# An antibody Fv against an Endozoicomonas Ref family protein

The starting design is an antibody Fv whose heavy chain covers a greasy patch on a Ref family protein from Endozoicomonas, while its light chain meets a more polar stretch alongside.

Target: MKRQQYKNLAASIGCLACEKMNMPGTPAQLHHPRAGQGMAQRASDYDVIPLCREHHQGSVLSVHMTPVEFKFLFGTEQQLSDETRQRVADLKQQSIGGSYD

Starting design: VH: DVQLQESGPSLVKPSQTLSLTCSVTGDSISRGLWSWIRKFPGNRLEYMGYVVFKDFTSYNPSLKSRISITRDTSKNQYYLDLNSVTTEDTATYYCANYHLKYWGQGTLVTVSA VL: DIVLTQSPATLSVTPGNSVSLSCRASQSIGEFLHWYQQKSHESPRLLIKYADELESGIPSRFRGRGRGTRFRLSINSVETEDFGMYFCQQSSISPTTFGGGTKLEIK

This is the structural model for those sequences.
Amino acid sequence: MKRQQYKNLAASIGCLACEKMNMPGTPAQLHHPRAGQGMAQRASDYDVIPLCREHHQGSVLSVHMTPVEFKFLFGTEQQLSDETRQRVADLKQQSIGGSYD
Amino acid sequence: DVQLQESGPSLVKPSQTLSLTCSVTGDSISRGLWSWIRKFPGNRLEYMGYVVFKDFTSYNPSLKSRISITRDTSKNQYYLDLNSVTTEDTATYYCANYHLKYWGQGTLVTVSA
Amino acid sequence: DIVLTQSPATLSVTPGNSVSLSCRASQSIGEFLHWYQQKSHESPRLLIKYADELESGIPSRFRGRGRGTRFRLSINSVETEDFGMYFCQQSSISPTTFGGGTKLEIK
């Protein structure tokens, strides 16, 4: 799967944190985990986590502003990245014979 | 459709604990984030704090050590306790959801001797 | 704490005219600024989220703009149902704070 196609499908999931809070369907940005920082973004594009702007960078339960609380409530970045990859794989399977990007 | 409703006493004496209940219908509180806000005479709003799943809480530092927010998922209710109240705690108290989109109707609590 | 300063405190307008309300933050809050309306004896109603995103069900005559420290709420062709209090709220830096409000009243 091409890098941009993967990112488009990951974003289409919506915010994983909102979903875990029973607020599904919140539009997401793509968060690149710290483990991939300092390298070209291309290498970490398959590790992205879809998060709404509030859970990405807001003051309440965000991966950037409250990382300890975020990890406690939603899981590690690795766990969320793995979940995202599984969800993207599932979405690709559902689109067999339909449209995809 | 999500609905929130505050309940509790309308009058509390100074030094006592103000205790309120928010009853939620149309959504489960088990995984959400649930807030308390108050509006003072003169239209000043103050965000008091929240409780979220796993019973994690966060409180406005202005209320530190006086405030407790708890929940009972079996009743689909969450609660505010504000200790050692003074007349300056007289306000309309609201419960609200995470994004402050759904609010209760508000309940006026007067602190008076 | 982030101080949100709303101006003017009161704004008198004849229905049909347009108005603009100001909210200034004491430091940058990016796009994390939200607008609420509160009419007499009602709870607050979310109008605009993230500075410029109209909430579902809110009339298109409401428009938000701004980023950083300066934000505005515009109401084109004010209707009689629009009179009441307007508050801004920030969600960038804990604790969440509200502005002091602008009262929109009939001229």

Heavy Phe53 rests on target Met21, Leu73 and Phe74, and heavy Tyr98 hydrogen-bonds to target His55. The light chain reaches target Arg53, Glu54 and the loop around Ser59. Numbering runs sequentially along each chain, not by an antibody scheme. All structures and binding effects here come from computation, not measurement.

## The light chain and the polar stretch

Light Ser92 only grazes target Gly58 and Ser59. Which way does light S92V shift affinity?

Prediction: Neither way; affinity is likely unchanged. Valine also just skims the loop, probably burying too little surface to matter, so serine stays.

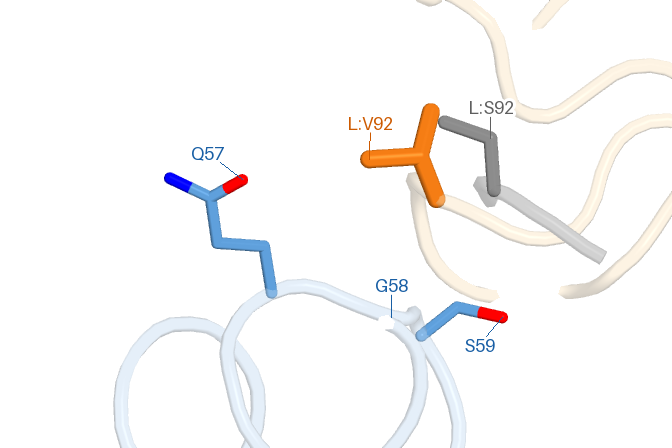
Light S92V near target Gln57, Gly58 and Ser59, with the old side chain gray, the new one orange and target residues blue. Here and below, any dashes link polar atoms that lie close in one sampled model; only those that persist from model to model count as bonds in the text.

Light Glu53 forms a salt bridge with target Arg53. Is light E53R a gain or a loss for binding?

Prediction: Seemingly a wash, and glutamate stays. The mutation puts two positive charges close together, so the bridge appears dispensable, perhaps because water screens this spot.

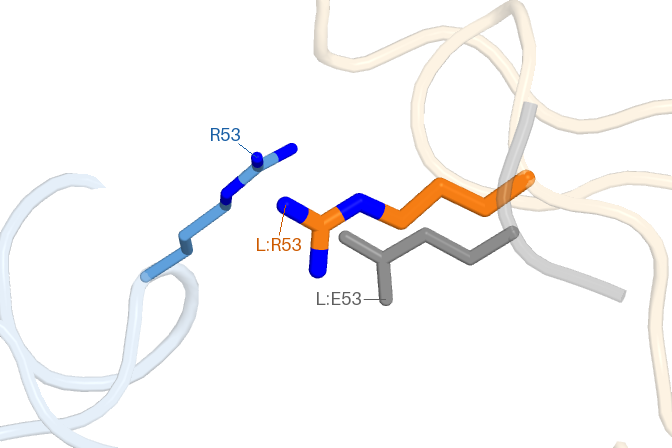
Light E53R beside target Arg53.

Light Ser91 hydrogen-bonds to target Glu54 and, through its backbone, to target Ser59. What's the verdict on light S91D?

Prediction: Favourable; binding improves, making this the best design so far. Aspartate keeps the backbone bonds but sits near the like charge of target Glu54. Heavy Gly32 gains a backbone bond to target Met21, and heavy His99 meets target Glu54, so better overall seating may outweigh the repulsion.

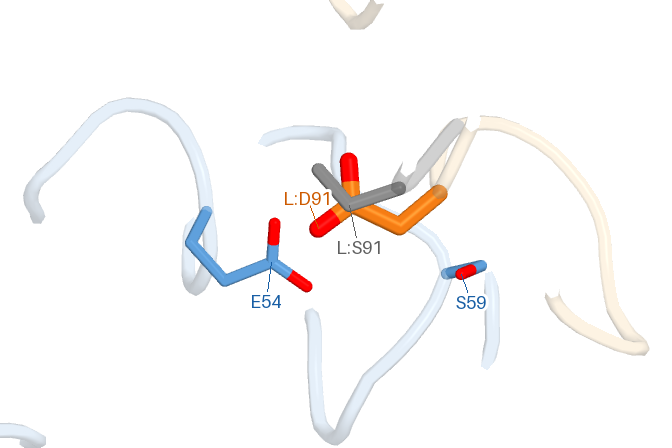
Light S91D with target Glu54 and Ser59.

## Around the greasy patch and the Ser59 loop

Heavy Gly32 bonds backbone to backbone with target Met21. Does heavy G32M weaken the interaction?

Prediction: No, it is essentially unaffected, and glycine stays. Methionine gives up that bond and leans on target Met23, apparently an even trade.

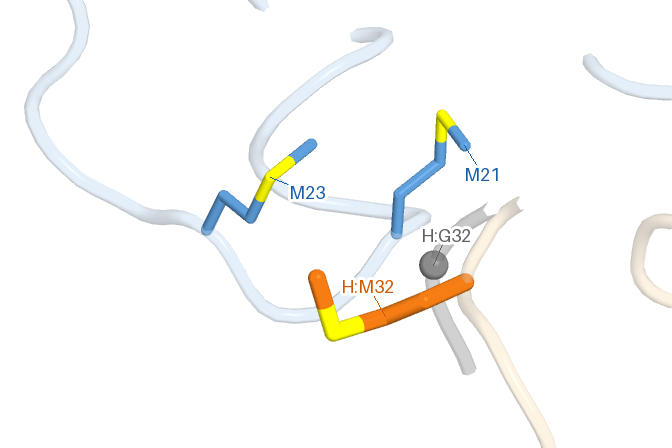
Heavy G32M with target Met21 and Met23.

Heavy Arg31 touches target Asn22, heavy Lys54 lies against target Phe72 and Leu73 while bonding to the Phe72 backbone, and light Glu53 pairs with target Arg53. Which way do heavy R31Y, heavy K54M and light E53P together shift affinity?

Prediction: Sharply downward, and all are dropped. The binder can no longer be placed reliably on the target. Losing lysine's hydrogen bond or stiffening a loop with proline could contribute, but no single mutation can be blamed.

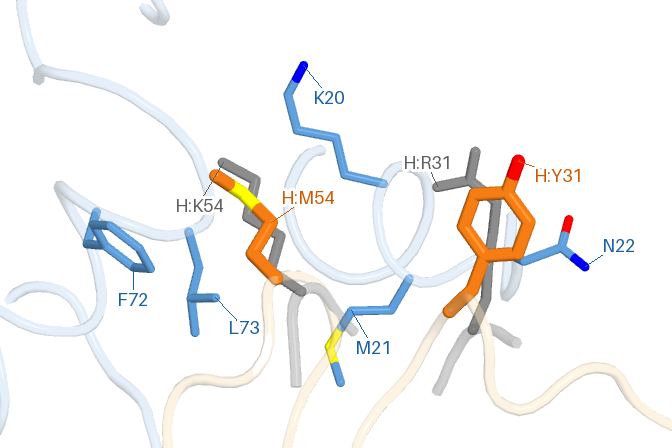
Heavy R31Y and K54M with target Lys20, Met21, Asn22, Phe72 and Leu73.

Light Ser94 hydrogen-bonds to the backbone of target Ser59. Is light S94Q a gain or a loss?

Prediction: Seemingly a loss, so it is set aside. Glutamine keeps the bond and presses against that serine, but heavy His99 leaves target Glu54. The longer side chain may nudge the binder out of position.

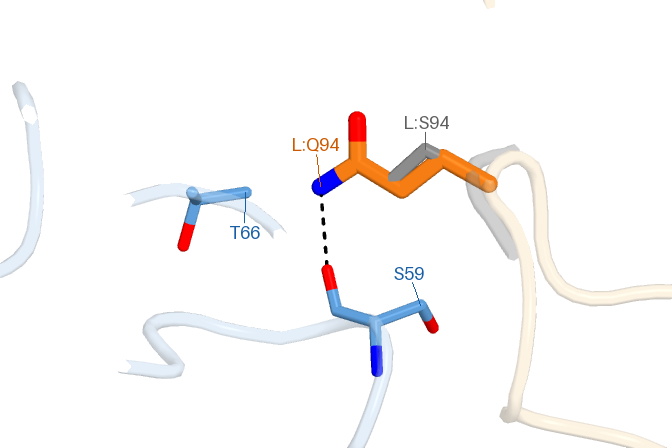
Light S94Q with target Ser59 and Thr66.

Heavy Phe53 nestles among target Met21, Leu73 and Phe74. What's the verdict on heavy F53E?

Prediction: Very unfavourable, with much weaker binding, so phenylalanine stays. No trustworthy bound arrangement emerges. Glutamate probably fails to replace the ring's nonpolar contact, and burying its charge would be costly.

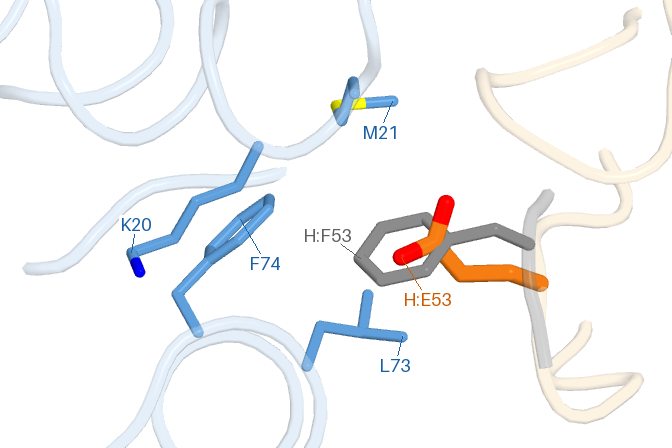
Heavy F53E with target Lys20, Met21, Leu73 and Phe74.

Heavy His99 rests on target Glu54, light Ile93 brushes target Ser59 and Met65, and light Ser94 bonds to the target Ser59 backbone. Do heavy H99Y, light I93E and light S94T together weaken the interaction?

Prediction: No, it tightens, and all three join the best design so far. Tyrosine stays on target Glu54, glutamate lies against target Met65, and threonine makes only glancing contact. Heavy Leu33 now meets target Met21, Val60 and Leu61. Snugger packing may explain the gain, though it belongs to the set as a whole.

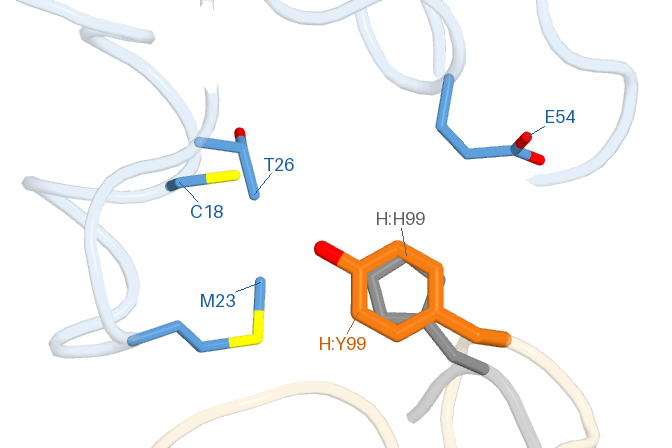
Heavy H99Y with target Cys18, Met23, Thr26 and Glu54.

## The heavy-chain H1 and H2 loops

Heavy Tyr50 sits against target Val60. Which way does heavy Y50W shift affinity?

Prediction: Downward; affinity likely drops, and tyrosine stays. Tryptophan bonds to the target Val60 backbone and also reaches target Leu61 and Glu69, but heavy Leu33 loses target Met21. The larger ring may disturb its neighbours' fit.

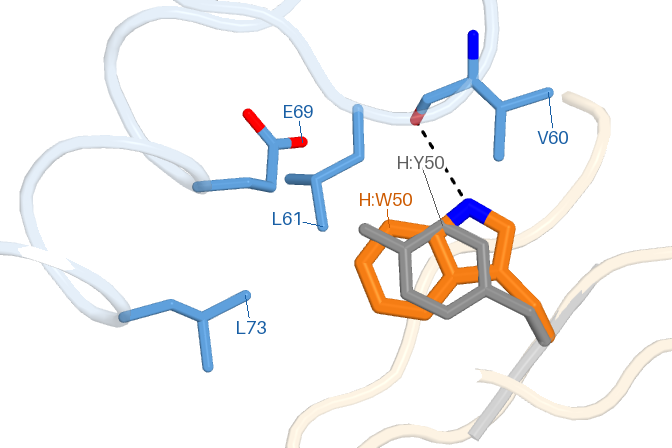
Heavy Y50W with target Val60, Leu61, Glu69 and Leu73.

Heavy Gly32 still has its backbone bond to target Met21. Is heavy G32S a gain or a loss?

Prediction: Seemingly neither, so glycine remains. Serine loses the bond and only brushes target Met21 and Met23. Heavy Arg31 may compensate by bonding to the target Lys20 backbone and touching target Met21.

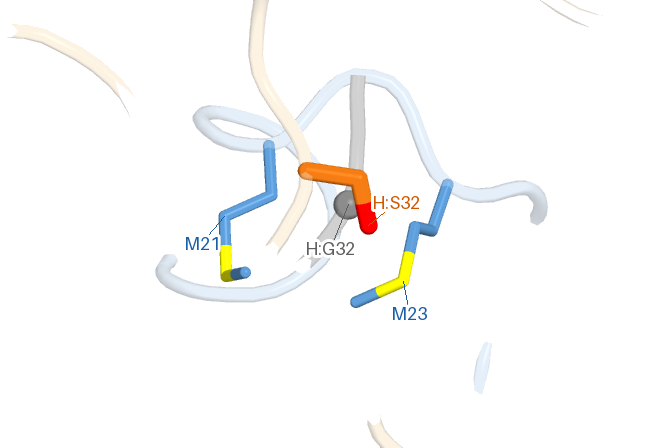
Heavy G32S with target Met21 and Met23.

Heavy Ser58 is just within reach of target Glu69. What's the verdict on heavy S58M?

Prediction: Unfavourable, with weaker binding, so it is discarded. Methionine lies against target Glu69, and heavy Tyr47 loses target Val60, although other contacts form. A greasy side chain may be a poor partner for that acid.

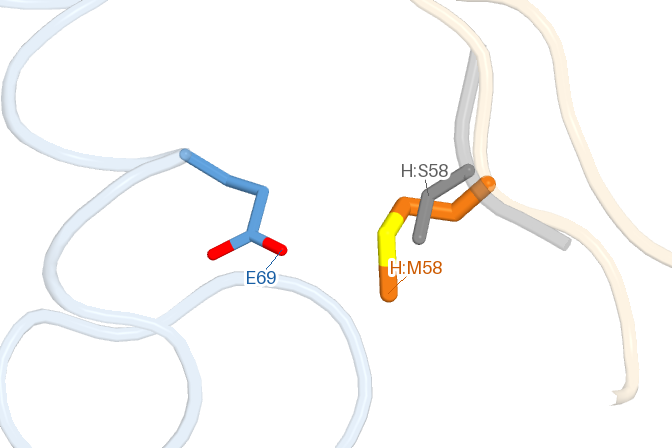
Heavy S58M beside target Glu69.

Heavy Thr57 makes no lasting contact with the target. Does heavy T57S weaken the interaction?

Prediction: No, it tightens, and serine enters the best design so far. It makes no lasting contact either, so contacts do not explain the gain. Removing a methyl group might let the loop settle differently.

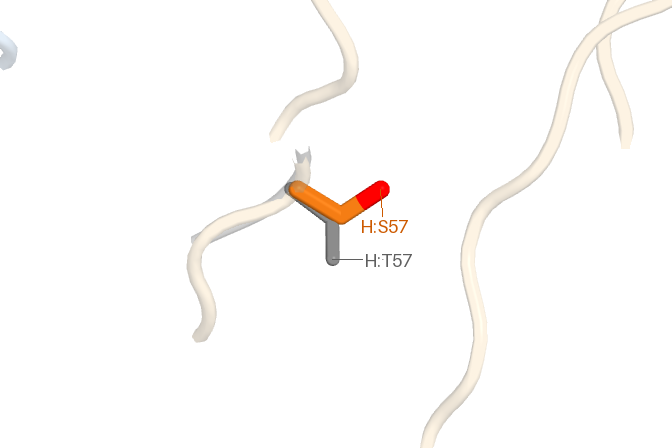
Heavy T57S, with no target residue near enough to draw.

## Light position 91 and its surroundings

Light Asp91, still near target Glu54, now uses its side chain to hydrogen-bond to both the side chain and backbone of target Ser59. Which way does reverting it, light D91S, shift affinity?

Prediction: Steeply downward, so aspartate stays. Serine bonds to target Ser59 only through its own backbone. The lost side-chain bonds seem to matter more than relief from charge repulsion.

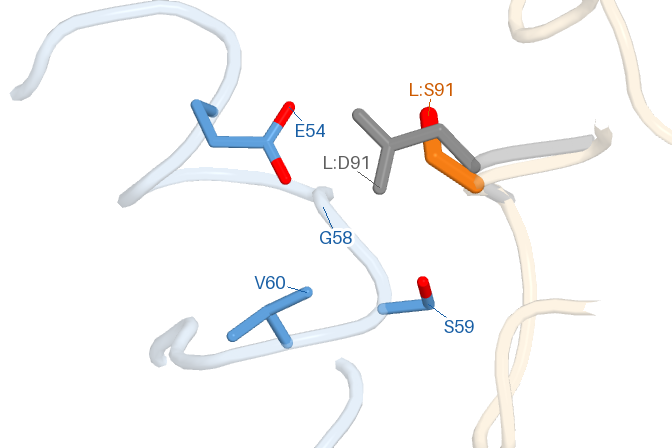
Light D91S with target Glu54, Gly58, Ser59 and Val60.

Heavy Arg31 touches target Asn22, heavy Gly32 bonds to target Met21, and light Asp91 holds target Ser59. Are heavy R31M, heavy G32Q and light D91T together a gain or a loss?

Prediction: Seemingly a large loss, and none is kept. Methionine contacts target Met21 and Asn22, glutamine meets target Met23, and heavy Leu33 slips off target Met21 and Val60. Threonine bonds to target Glu54 but lacks aspartate's side-chain hold on target Ser59. That is a plausible cause, though the heavy-chain mutations may share the blame.

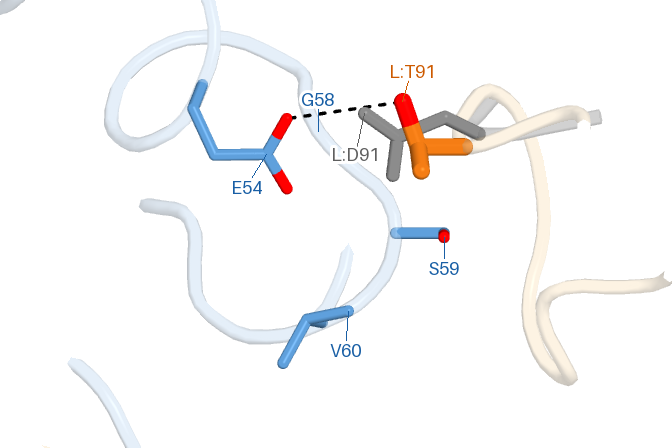
Light D91T with target Glu54, Gly58, Ser59 and Val60.

Light Asp91 grips target Ser59 with a charged side chain, and asparagine is a neutral residue of similar shape. What's the verdict on light D91N?

Prediction: Strongly unfavourable, with far weaker binding, so aspartate remains. Asparagine bonds to target Glu54, and only its backbone holds target Ser59. Shape alone seems insufficient: the carboxylate, a strong hydrogen-bond acceptor, is probably what suits this loop.

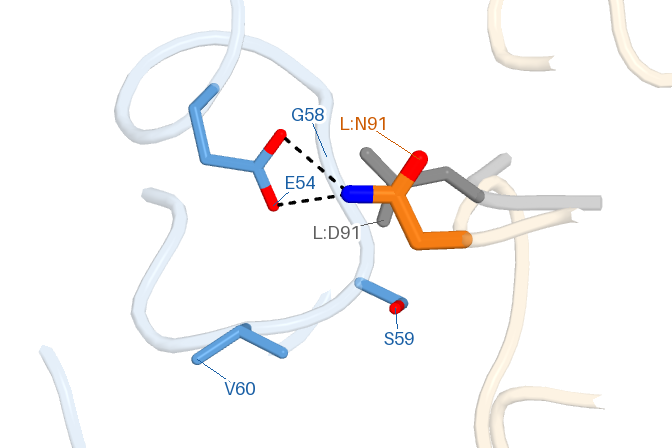
Light D91N with target Glu54, Gly58, Ser59 and Val60.

## What this target wants

The best design overall carries heavy T57S and H99Y with light S91D, I93E and S94T. It is predicted to bind far better than the starting design, with a confidently modelled interface.

Final design: VH: DVQLQESGPSLVKPSQTLSLTCSVTGDSISRGLWSWIRKFPGNRLEYMGYVVFKDFSSYNPSLKSRISITRDTSKNQYYLDLNSVTTEDTATYYCANYYLKYWGQGTLVTVSA VL: DIVLTQSPATLSVTPGNSVSLSCRASQSIGEFLHWYQQKSHESPRLLIKYADELESGIPSRFRGRGRGTRFRLSINSVETEDFGMYFCQQDSETPTTFGGGTKLEIK

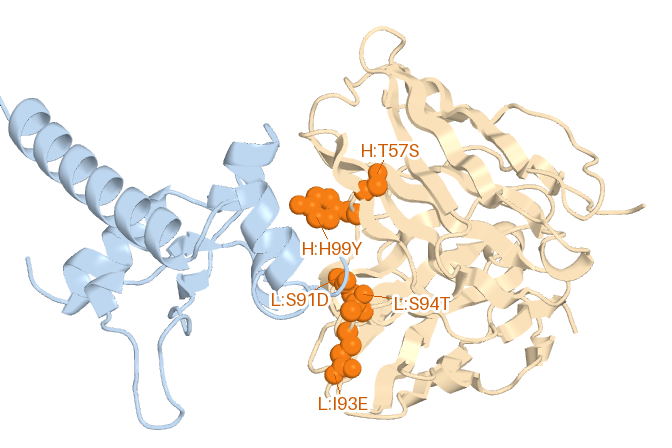
The final complex, with the target pale blue, the binder pale orange and side chains that differ from the start as orange spheres.

The predictions favor a nonpolar ring at heavy 53 against target Met21, Leu73 and Phe74, and aspartate at light 91 accepting hydrogen bonds from target Ser59. Heavy Leu33, Phe56 and Tyr98 and light Phe32 supply further modelled packing, though none was varied. Tyrosine is preferred to tryptophan at heavy 50, and serine suits heavy 57 and 58. Heavy Tyr99, light Glu93 and light Thr94 are supported only as a group. Heavy 32 and light 53 and 92 tolerate the single mutations tried.

The predictions argue against an acid in the greasy patch, neutral replacements for light Asp91, and extra bulk at heavy 50, heavy 58 or light 94, where added contact comes with weaker computed binding.